# Reshaping an antibody against a Bacillota nucleotidyltransferase

Our target was a nucleotidyltransferase from Bacillota: MTKKYIMFLEDILKCIDKIEEYTKGMDFEKFRNNQLVIDAVIRNLEVIGEASKYVPDEIRESYPSVPWKSMIGLRNILIHEYFGIDEEIVWEIVSSDLKKIKPVIEEIIRNS

Here is the starting antibody Fv, its heavy (H:) and light (L:) chains each numbered sequentially: VH: EVQLQESGPSLVKPSQTLSLTCSVTGDSVSRHPWSWIRKFPGNKLEYMGYISKNGKTYYHPSLKSRISITRDTSKNQHYLQLSSVTTEDTATYYCANGLLAYWGEGTLVTVSA VL: DIVLTQSPATLSVTPGDSVSLSCRASQSVDVLLHWYQQKSHESPRLLIKYLSMLASGIPSRFSGSGSGTDFTLSINSVETEDFGMYFCQQKDSPPVTFGGGTKLEIK

This is the structural model for those sequences.
Amino acid sequence: MTKKYIMFLEDILKCIDKIEEYTKGMDFEKFRNNQLVIDAVIRNLEVIGEASKYVPDEIRESYPSVPWKSMIGLRNILIHEYFGIDEEIVWEIVSSDLKKIKPVIEEIIRNS
Amino acid sequence: EVQLQESGPSLVKPSQTLSLTCSVTGDSVSRHPWSWIRKFPGNKLEYMGYISKNGKTYYHPSLKSRISITRDTSKNQHYLQLSSVTTEDTATYYCANGLLAYWGEGTLVTVSA
Amino acid sequence: DIVLTQSPATLSVTPGDSVSLSCRASQSVDVLLHWYQQKSHESPRLLIKYLSMLASGIPSRFSGSGSGTDFTLSINSVETEDFGMYFCQQKDSPPVTFGGGTKLEIK
Repeated sequence: MTKKYIMFLEDILKCIDKIEEYTKGMDFEKFRNNQLVIDAVIRNLEVIGEASKYVPDEIRESYPSVPWKSMIGLRNILIHEYFGIDEEIVWEIVSSDLKKIKPVIEEIIRNS
Repeated sequence: EVQLQESGPSLVKPSQTLSLTCSVTGDSVSRHPWSWIRKFPGNKLEYMGYISKNGKTYYHPSLKSRISITRDTSKNQHYLQLSSVTTEDTATYYCANGLLAYWGEGTLVTVSA
Repeated sequence: DIVLTQSPATLSVTPGDSVSLSCRASQSVDVLLHWYQQKSHESPRLLIKYLSMLASGIPSRFSGSGSGTDFTLSINSVETEDFGMYFCQQKDSPPVTFGGGTKLEIK
């Protein structure tokens, strides 16, 4: 059984949980005005991206509703931001994209 | 809810300066980067440049000598100026947010004698 | 400048067909590749951001895939509202550039 990847899926979930805790009770206006929270969220998104690299291709192909390649590229999305639009991108990821991803990651772990 | 509306002349003569206004409603112009894009006849899109939250600008290198993007926070507007226009500047001009997720309706500007 | 080459230039289909639109970059743009739809007399509409992330309000019949230099927009079961122009766009390296577009039209 090659189940080392479950640890990385659990790391992804832990980071999502931290992001949810850090942004609890916020709307975009509160978020964009809190640089400490923005920095903490970005760090956890980078960890999500790194952990995603270690999820096997066969798992990724079985769960294509998760944007695996986009998640792996999160560091480049967040660091290489040339237009000063990071807060809007970060907030869309936090408020929408991660909410779609989280239950699928939980399903993968349950079925493994 | 952010809304964008371009305004300005539909006809400009060669060698003149094209001046367009983007009126922003639903958010402050100082809180976001804002972009200008144009679409030429034949469906070619060109990113022209932007103004950052902090008022810093970036311009497409081919336009750098002719373009100016500015803003007025009291009017909640941002502006495009393109000097020394030629018929090759005939296009539909759009303003958009920095994510290019919200676009204005676009305004056709024809450069003709 | 990074050149984005879209193919085919025109794709004629019947509603219900599934289609794929190609975008090829002259150099790697990593995951910083986006897709837009533009219908006649309308503004561009963001469909897919960052390779494969579906934009808000976009139906799940749209999807993005690819890597590095070769990218695909897929539409599963085309609907009549989907006809129009489709553009890819990169923000990896300045200047920001767009592809030449693919026209999706009714057969």

Every structure and binding outcome I'll describe was predicted by computer, not measured.

## Around the target's Ser70

We began with L:Ser52 to Gly, in CDR-L2. The serine hydrogen-bonded to the target's Ser70 through both backbone and side chain. Versus the starting design, the variant was probably the stronger binder, and it became our baseline. Only the backbone bond remained, so the hydroxyl seemed dispensable. Perhaps glycine let the loop settle more comfortably against the target's helix.

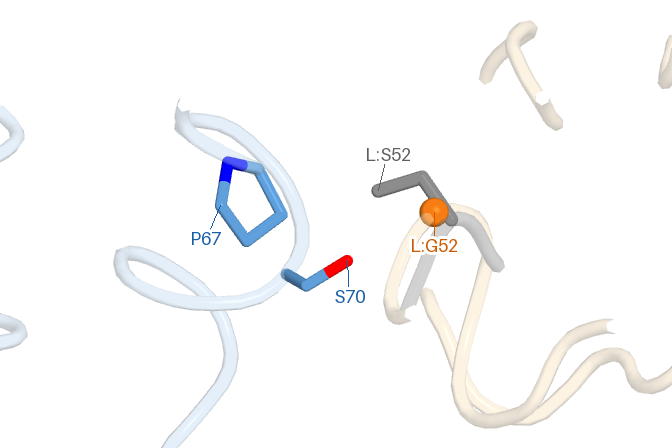
L:Ser52 to Gly beside the target's Pro67 and Ser70, with the old side chain gray, the new one orange and target residues blue. Throughout, dashed lines are the polar contacts of just the one model drawn; the text counts only contacts that most of the models share.

## The CDR1 loops and their neighbours

Round two paired H:Arg31 to Ser with L:Asp30 to Asn. The arginine made a salt bridge with the target's Glu29 but also lay against the like-charged Arg32, while the aspartate hydrogen-bonded to Asn76. Against the baseline, the prediction was a tie, so we kept neither. H:Ser31 only grazed Arg32, L:Asn30 retained the bond to Asn76, and H:His32 picked up the target's Phe28. Losing an attraction and a repulsion together may have evened out.

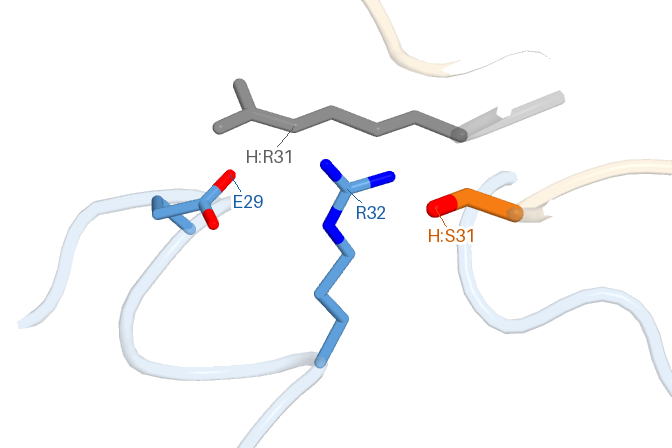
H:Arg31 to Ser near the target's Glu29 and Arg32.

Next came L:Asp30 to Glu, again at the Asn76 contact, with L:Leu51 to His, where leucine rested against the target's Lys69. Carrying both, the antibody was probably a far weaker binder than the baseline. The model could not place it reliably, so I have no new contacts to show you, and cannot say which change was responsible.

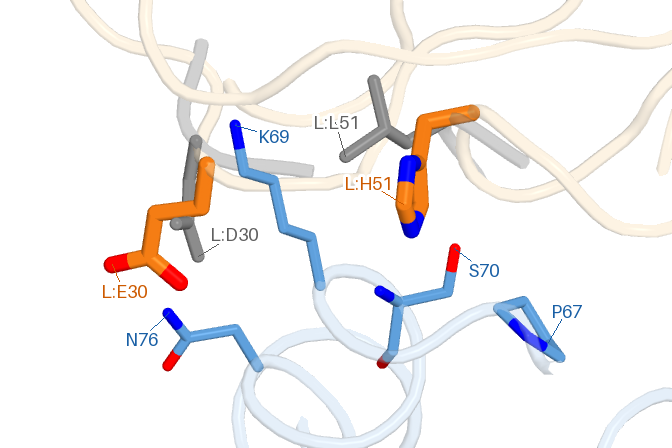
L:Leu51 to His and L:Asp30 to Glu, laid onto the baseline's pose, with the target's Pro67, Lys69, Ser70 and Asn76.

## The target's Phe83 loop

Round four was H:Tyr50 to Val, in CDR-H2, where the tyrosine leaned on the target's Phe83. With this change, binding was expected to weaken. Valine still reached Phe83, but a small branched side chain probably offered less surface than an aromatic ring.

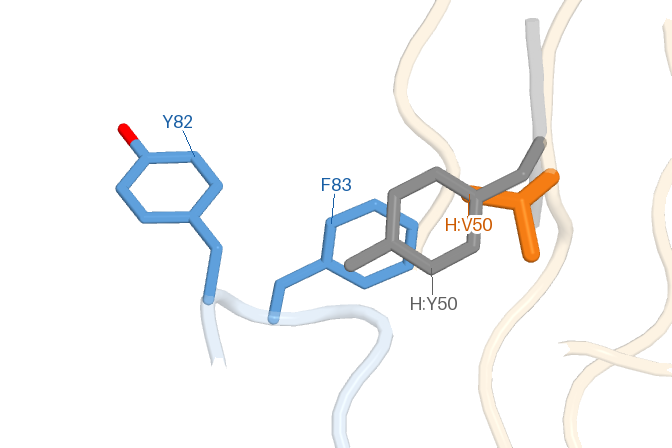
H:Tyr50 to Val beside the target's Tyr82 and Phe83.

Let's talk about H:Tyr50 to Ile, at the same Phe83 contact, combined with L:Ser56 to Val, where serine just brushed the target's Glu92. The pair hurt predicted binding. Isoleucine touched Phe83, and L:Val56 now lay against Glu92. Either could have contributed, although both aliphatic replacements at H:50 were consistent with a preference for the ring. The tyrosine stayed.

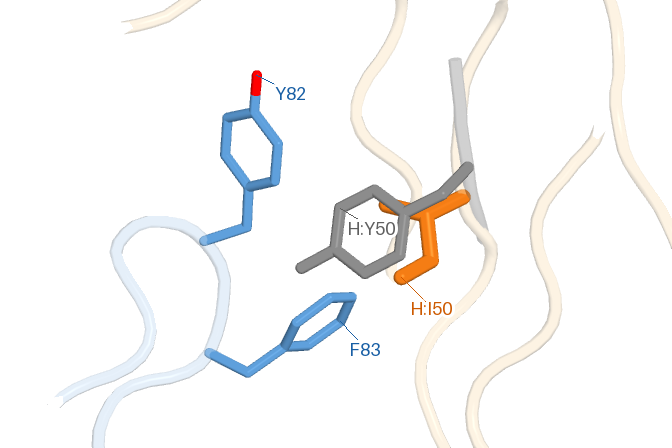
H:Tyr50 to Ile beside the target's Tyr82 and Phe83.

## Between Ile77 and Asp97 on the target

Round six brought H:Pro33 to Lys and L:Leu32 to Ser. The proline hardly met the target's Asp86, and the leucine sat against Ile77. This variant was probably as good a binder as the baseline, which we retained. The lysine formed no salt bridge with Asp86, and the serine had no lasting contact. Elsewhere, H:His32 met Phe28 and L:Lys49 packed against Glu92, possibly making up the loss.

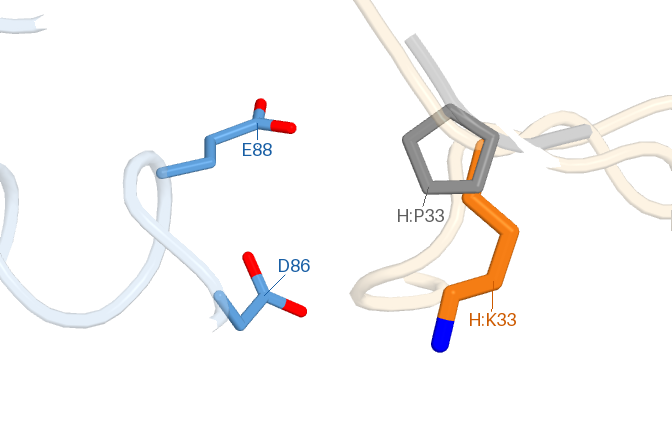
H:Pro33 to Lys near the target's Asp86 and Glu88.

Then we tried L:Tyr50 to Trp. This light-chain tyrosine covered the target's Ile77 and Ile89 and made a backbone hydrogen bond to Ser70. Tryptophan against the baseline came out equivalent in the model, so tyrosine remained. All those contacts survived, and H:His32 again reached Phe28. Apparently either ring could cover this hydrophobic patch.

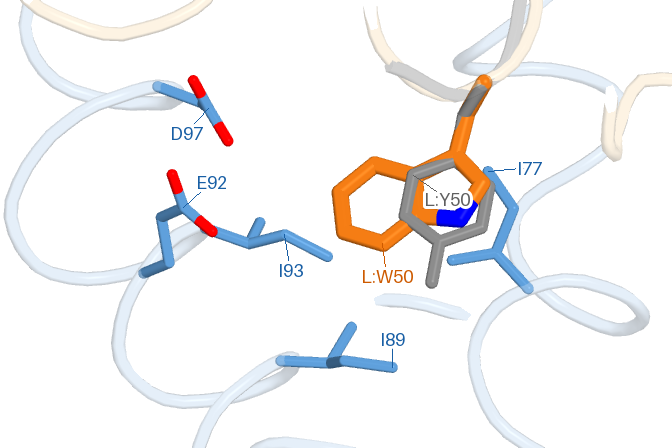
L:Tyr50 to Trp among the target's Ile77, Ile89, Glu92, Ile93 and Asp97.

Round eight combined H:Ala101 to Arg with L:Met53 to Phe. The alanine, in CDR-H3, had no consistent partner, while the methionine touched the target's Pro67, Ser70 and Asp97. Carrying these, the antibody was probably a stronger binder, and it became the new baseline. Arginine formed a salt bridge with Glu92, and phenylalanine kept methionine's contacts while also reaching Leu74. Charge pairing and fuller hydrophobic packing were both plausible reasons, and this round could not separate them.

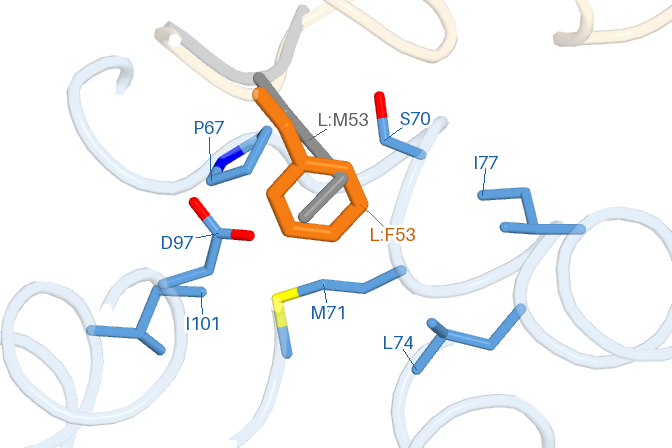
L:Met53 to Phe among the target's Pro67, Ser70, Met71, Leu74, Ile77, Asp97 and Ile101.

## Charged patches and CDR-H3

We moved to H:Leu99 to Thr and H:Arg101 to Lys. The leucine lay against the target's Glu88 and Ile89, and the arginine paired with Glu92. With both applied, binding was expected to hold steady, and the baseline stood. Threonine kept only Ile89, while lysine preserved the salt bridge, suggesting that either positive residue could serve. L:Lys49 lost its own bridge to Glu92, and L:Leu54 gained a backbone hydrogen bond to Lys100.

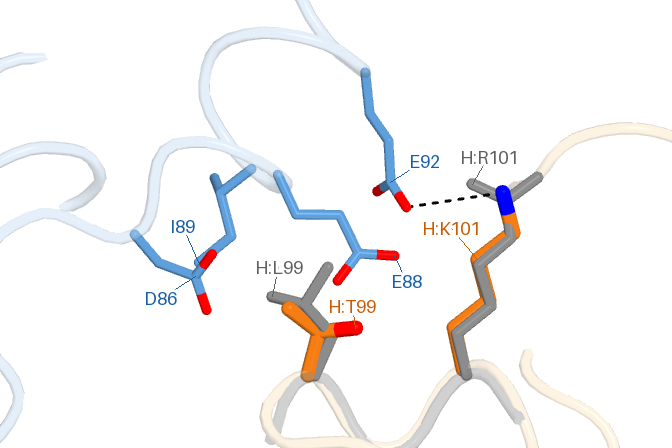
H:Leu99 to Thr and H:Arg101 to Lys beside the target's Asp86, Glu88, Ile89 and Glu92.

Now consider H:Arg31 to Gln, at the target's Glu29 and Arg32, together with L:Leu54 to Asp, where leucine skimmed Asp97 and Lys100. These hurt predicted binding, and we dropped them. Glutamine stayed against Arg32 without the salt bridge, and the aspartate made only glancing contact. Round two had lost that bridge at no apparent cost, so I would suspect the new negative charge near Asp97, though it was never tested alone.

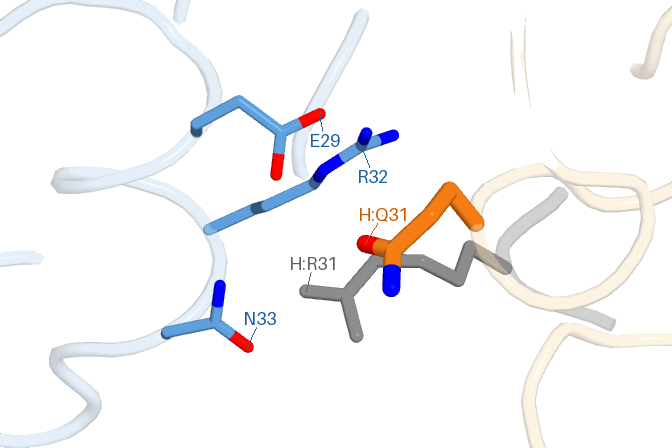
H:Arg31 to Gln near the target's Glu29, Arg32 and Asn33.

Round eleven was H:Leu99 to Ile by itself, at the contact with the target's Glu88 and Ile89. Versus the baseline, this was probably an equally good binder, so we did not adopt it. Isoleucine touched the same residues, as you might expect from an equally hydrophobic isomer.

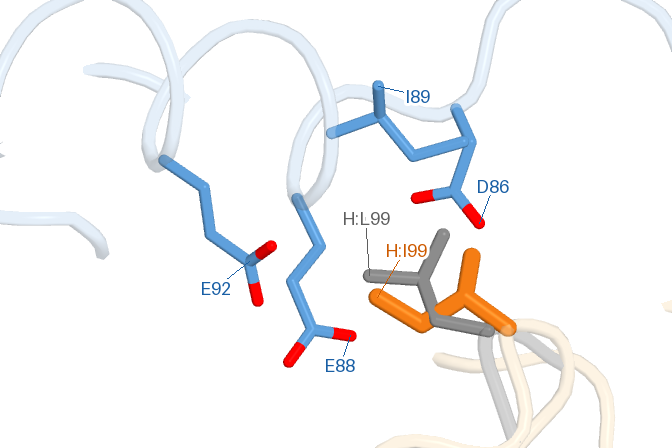
H:Leu99 to Ile beside the target's Asp86, Glu88, Ile89 and Glu92.

## CDR-L2 and the heavy-chain loops

Round twelve joined H:Asn97 to Thr with L:Tyr50 to Ser. The asparagine lightly touched the target's Glu88, while the tyrosine spanned Ile77 and Ile89 and bonded to Ser70. Set against the baseline, predicted binding was far weaker. Threonine made no stable contact, and serine kept only Ile77. H:Leu99 also left Glu88 and Ile89 for Phe83. Losing the ring may have unsettled this whole patch, but the threonine could have shared the blame.

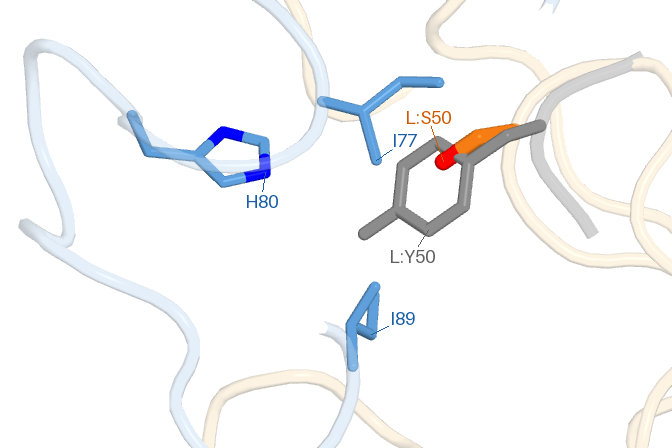
L:Tyr50 to Ser near the target's Ile77, His80 and Ile89.

Next were L:Leu51 to Gln and L:Leu54 to Pro. The former leucine rested on the target's Lys69, and the latter sat at the fringe of Asp97 and Lys100. Carrying both, the antibody probably bound no differently, and the baseline stayed. Glutamine traded its predecessor's packing for a hydrogen bond to Ser70, proline grazed Glu92 and Asp97, and L:Lys49 reached Ile89. Neither leucine appeared essential.

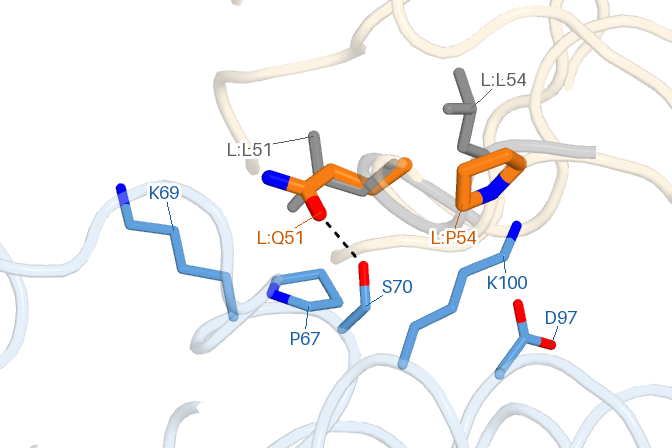
L:Leu51 to Gln and L:Leu54 to Pro near the target's Pro67, Lys69, Ser70, Asp97 and Lys100.

Round fourteen paired H:His32 to Ser with H:Leu99 to Ile. The histidine hydrogen-bonded to the target's Arg32, and the leucine touched Glu88 and Ile89. With these changes, binding was expected to strengthen, and both entered the baseline. Serine kept the hydrogen bond, while isoleucine added contact with Asp86. Since isoleucine alone had made no difference, the serine seemed to matter, by itself or in combination. Its smaller size may have let the loops fit more closely.

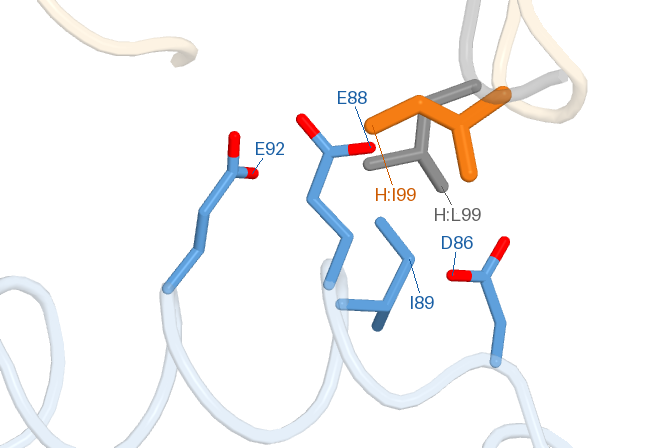
H:Leu99 to Ile with the target's Asp86, Glu88, Ile89 and Glu92.

Let's turn to H:Pro33 to Tyr, where proline now had no steady partner on the target. This left predicted binding about the same, so proline stayed. Tyrosine did hydrogen-bond to the backbone of the target's Phe83, but the contacts did not explain why that brought no gain.

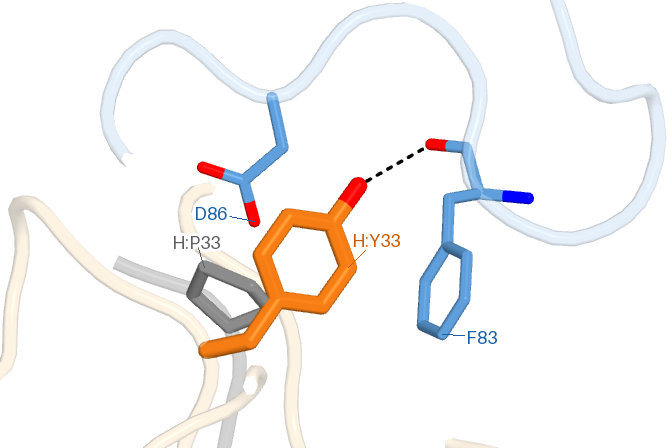
H:Pro33 to Tyr near the target's Phe83 and Asp86.

## The whole interface

The best design came from round fourteen and carried L:Gly52, L:Phe53, H:Ser32, H:Ile99 and H:Arg101. It had a confidently modelled interface and was predicted to bind far more strongly than the starting antibody.

Here is its sequence: VH: EVQLQESGPSLVKPSQTLSLTCSVTGDSVSRSPWSWIRKFPGNKLEYMGYISKNGKTYYHPSLKSRISITRDTSKNQHYLQLSSVTTEDTATYYCANGILRYWGEGTLVTVSA VL: DIVLTQSPATLSVTPGDSVSLSCRASQSVDVLLHWYQQKSHESPRLLIKYLGFLASGIPSRFSGSGSGTDFTLSINSVETEDFGMYFCQQKDSPPVTFGGGTKLEIK

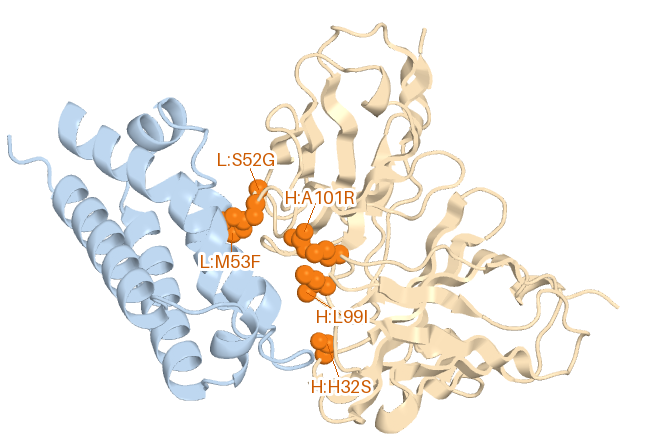
The final complex, with the target pale blue, the antibody pale orange and side chains that differ from the start shown as orange spheres.

So what did this target want? The predictions favored aromatic cover for its hydrophobic surfaces: tyrosine at H:50 against Phe83, and tyrosine or tryptophan at L:50 across Ile77 and Ile89. Phenylalanine at L:53, reaching Leu74, was favored as a pair with arginine at H:101, facing Glu92. That acidic region seemed to suit positive residues, including L:Lys49, which bridged Glu92 and Asp97.

They also favored small residues at close hydrogen-bonding contacts: glycine at L:52 beside Ser70, and serine at H:32 beside Arg32, accompanied by isoleucine at H:99 against Ile89.

They argued against replacing either Tyr50 with a smaller, nonaromatic side chain. With less certainty about the individual causes, they also discouraged aspartate at L:54 alongside glutamine at H:31, and especially glutamate at L:30 alongside histidine at L:51.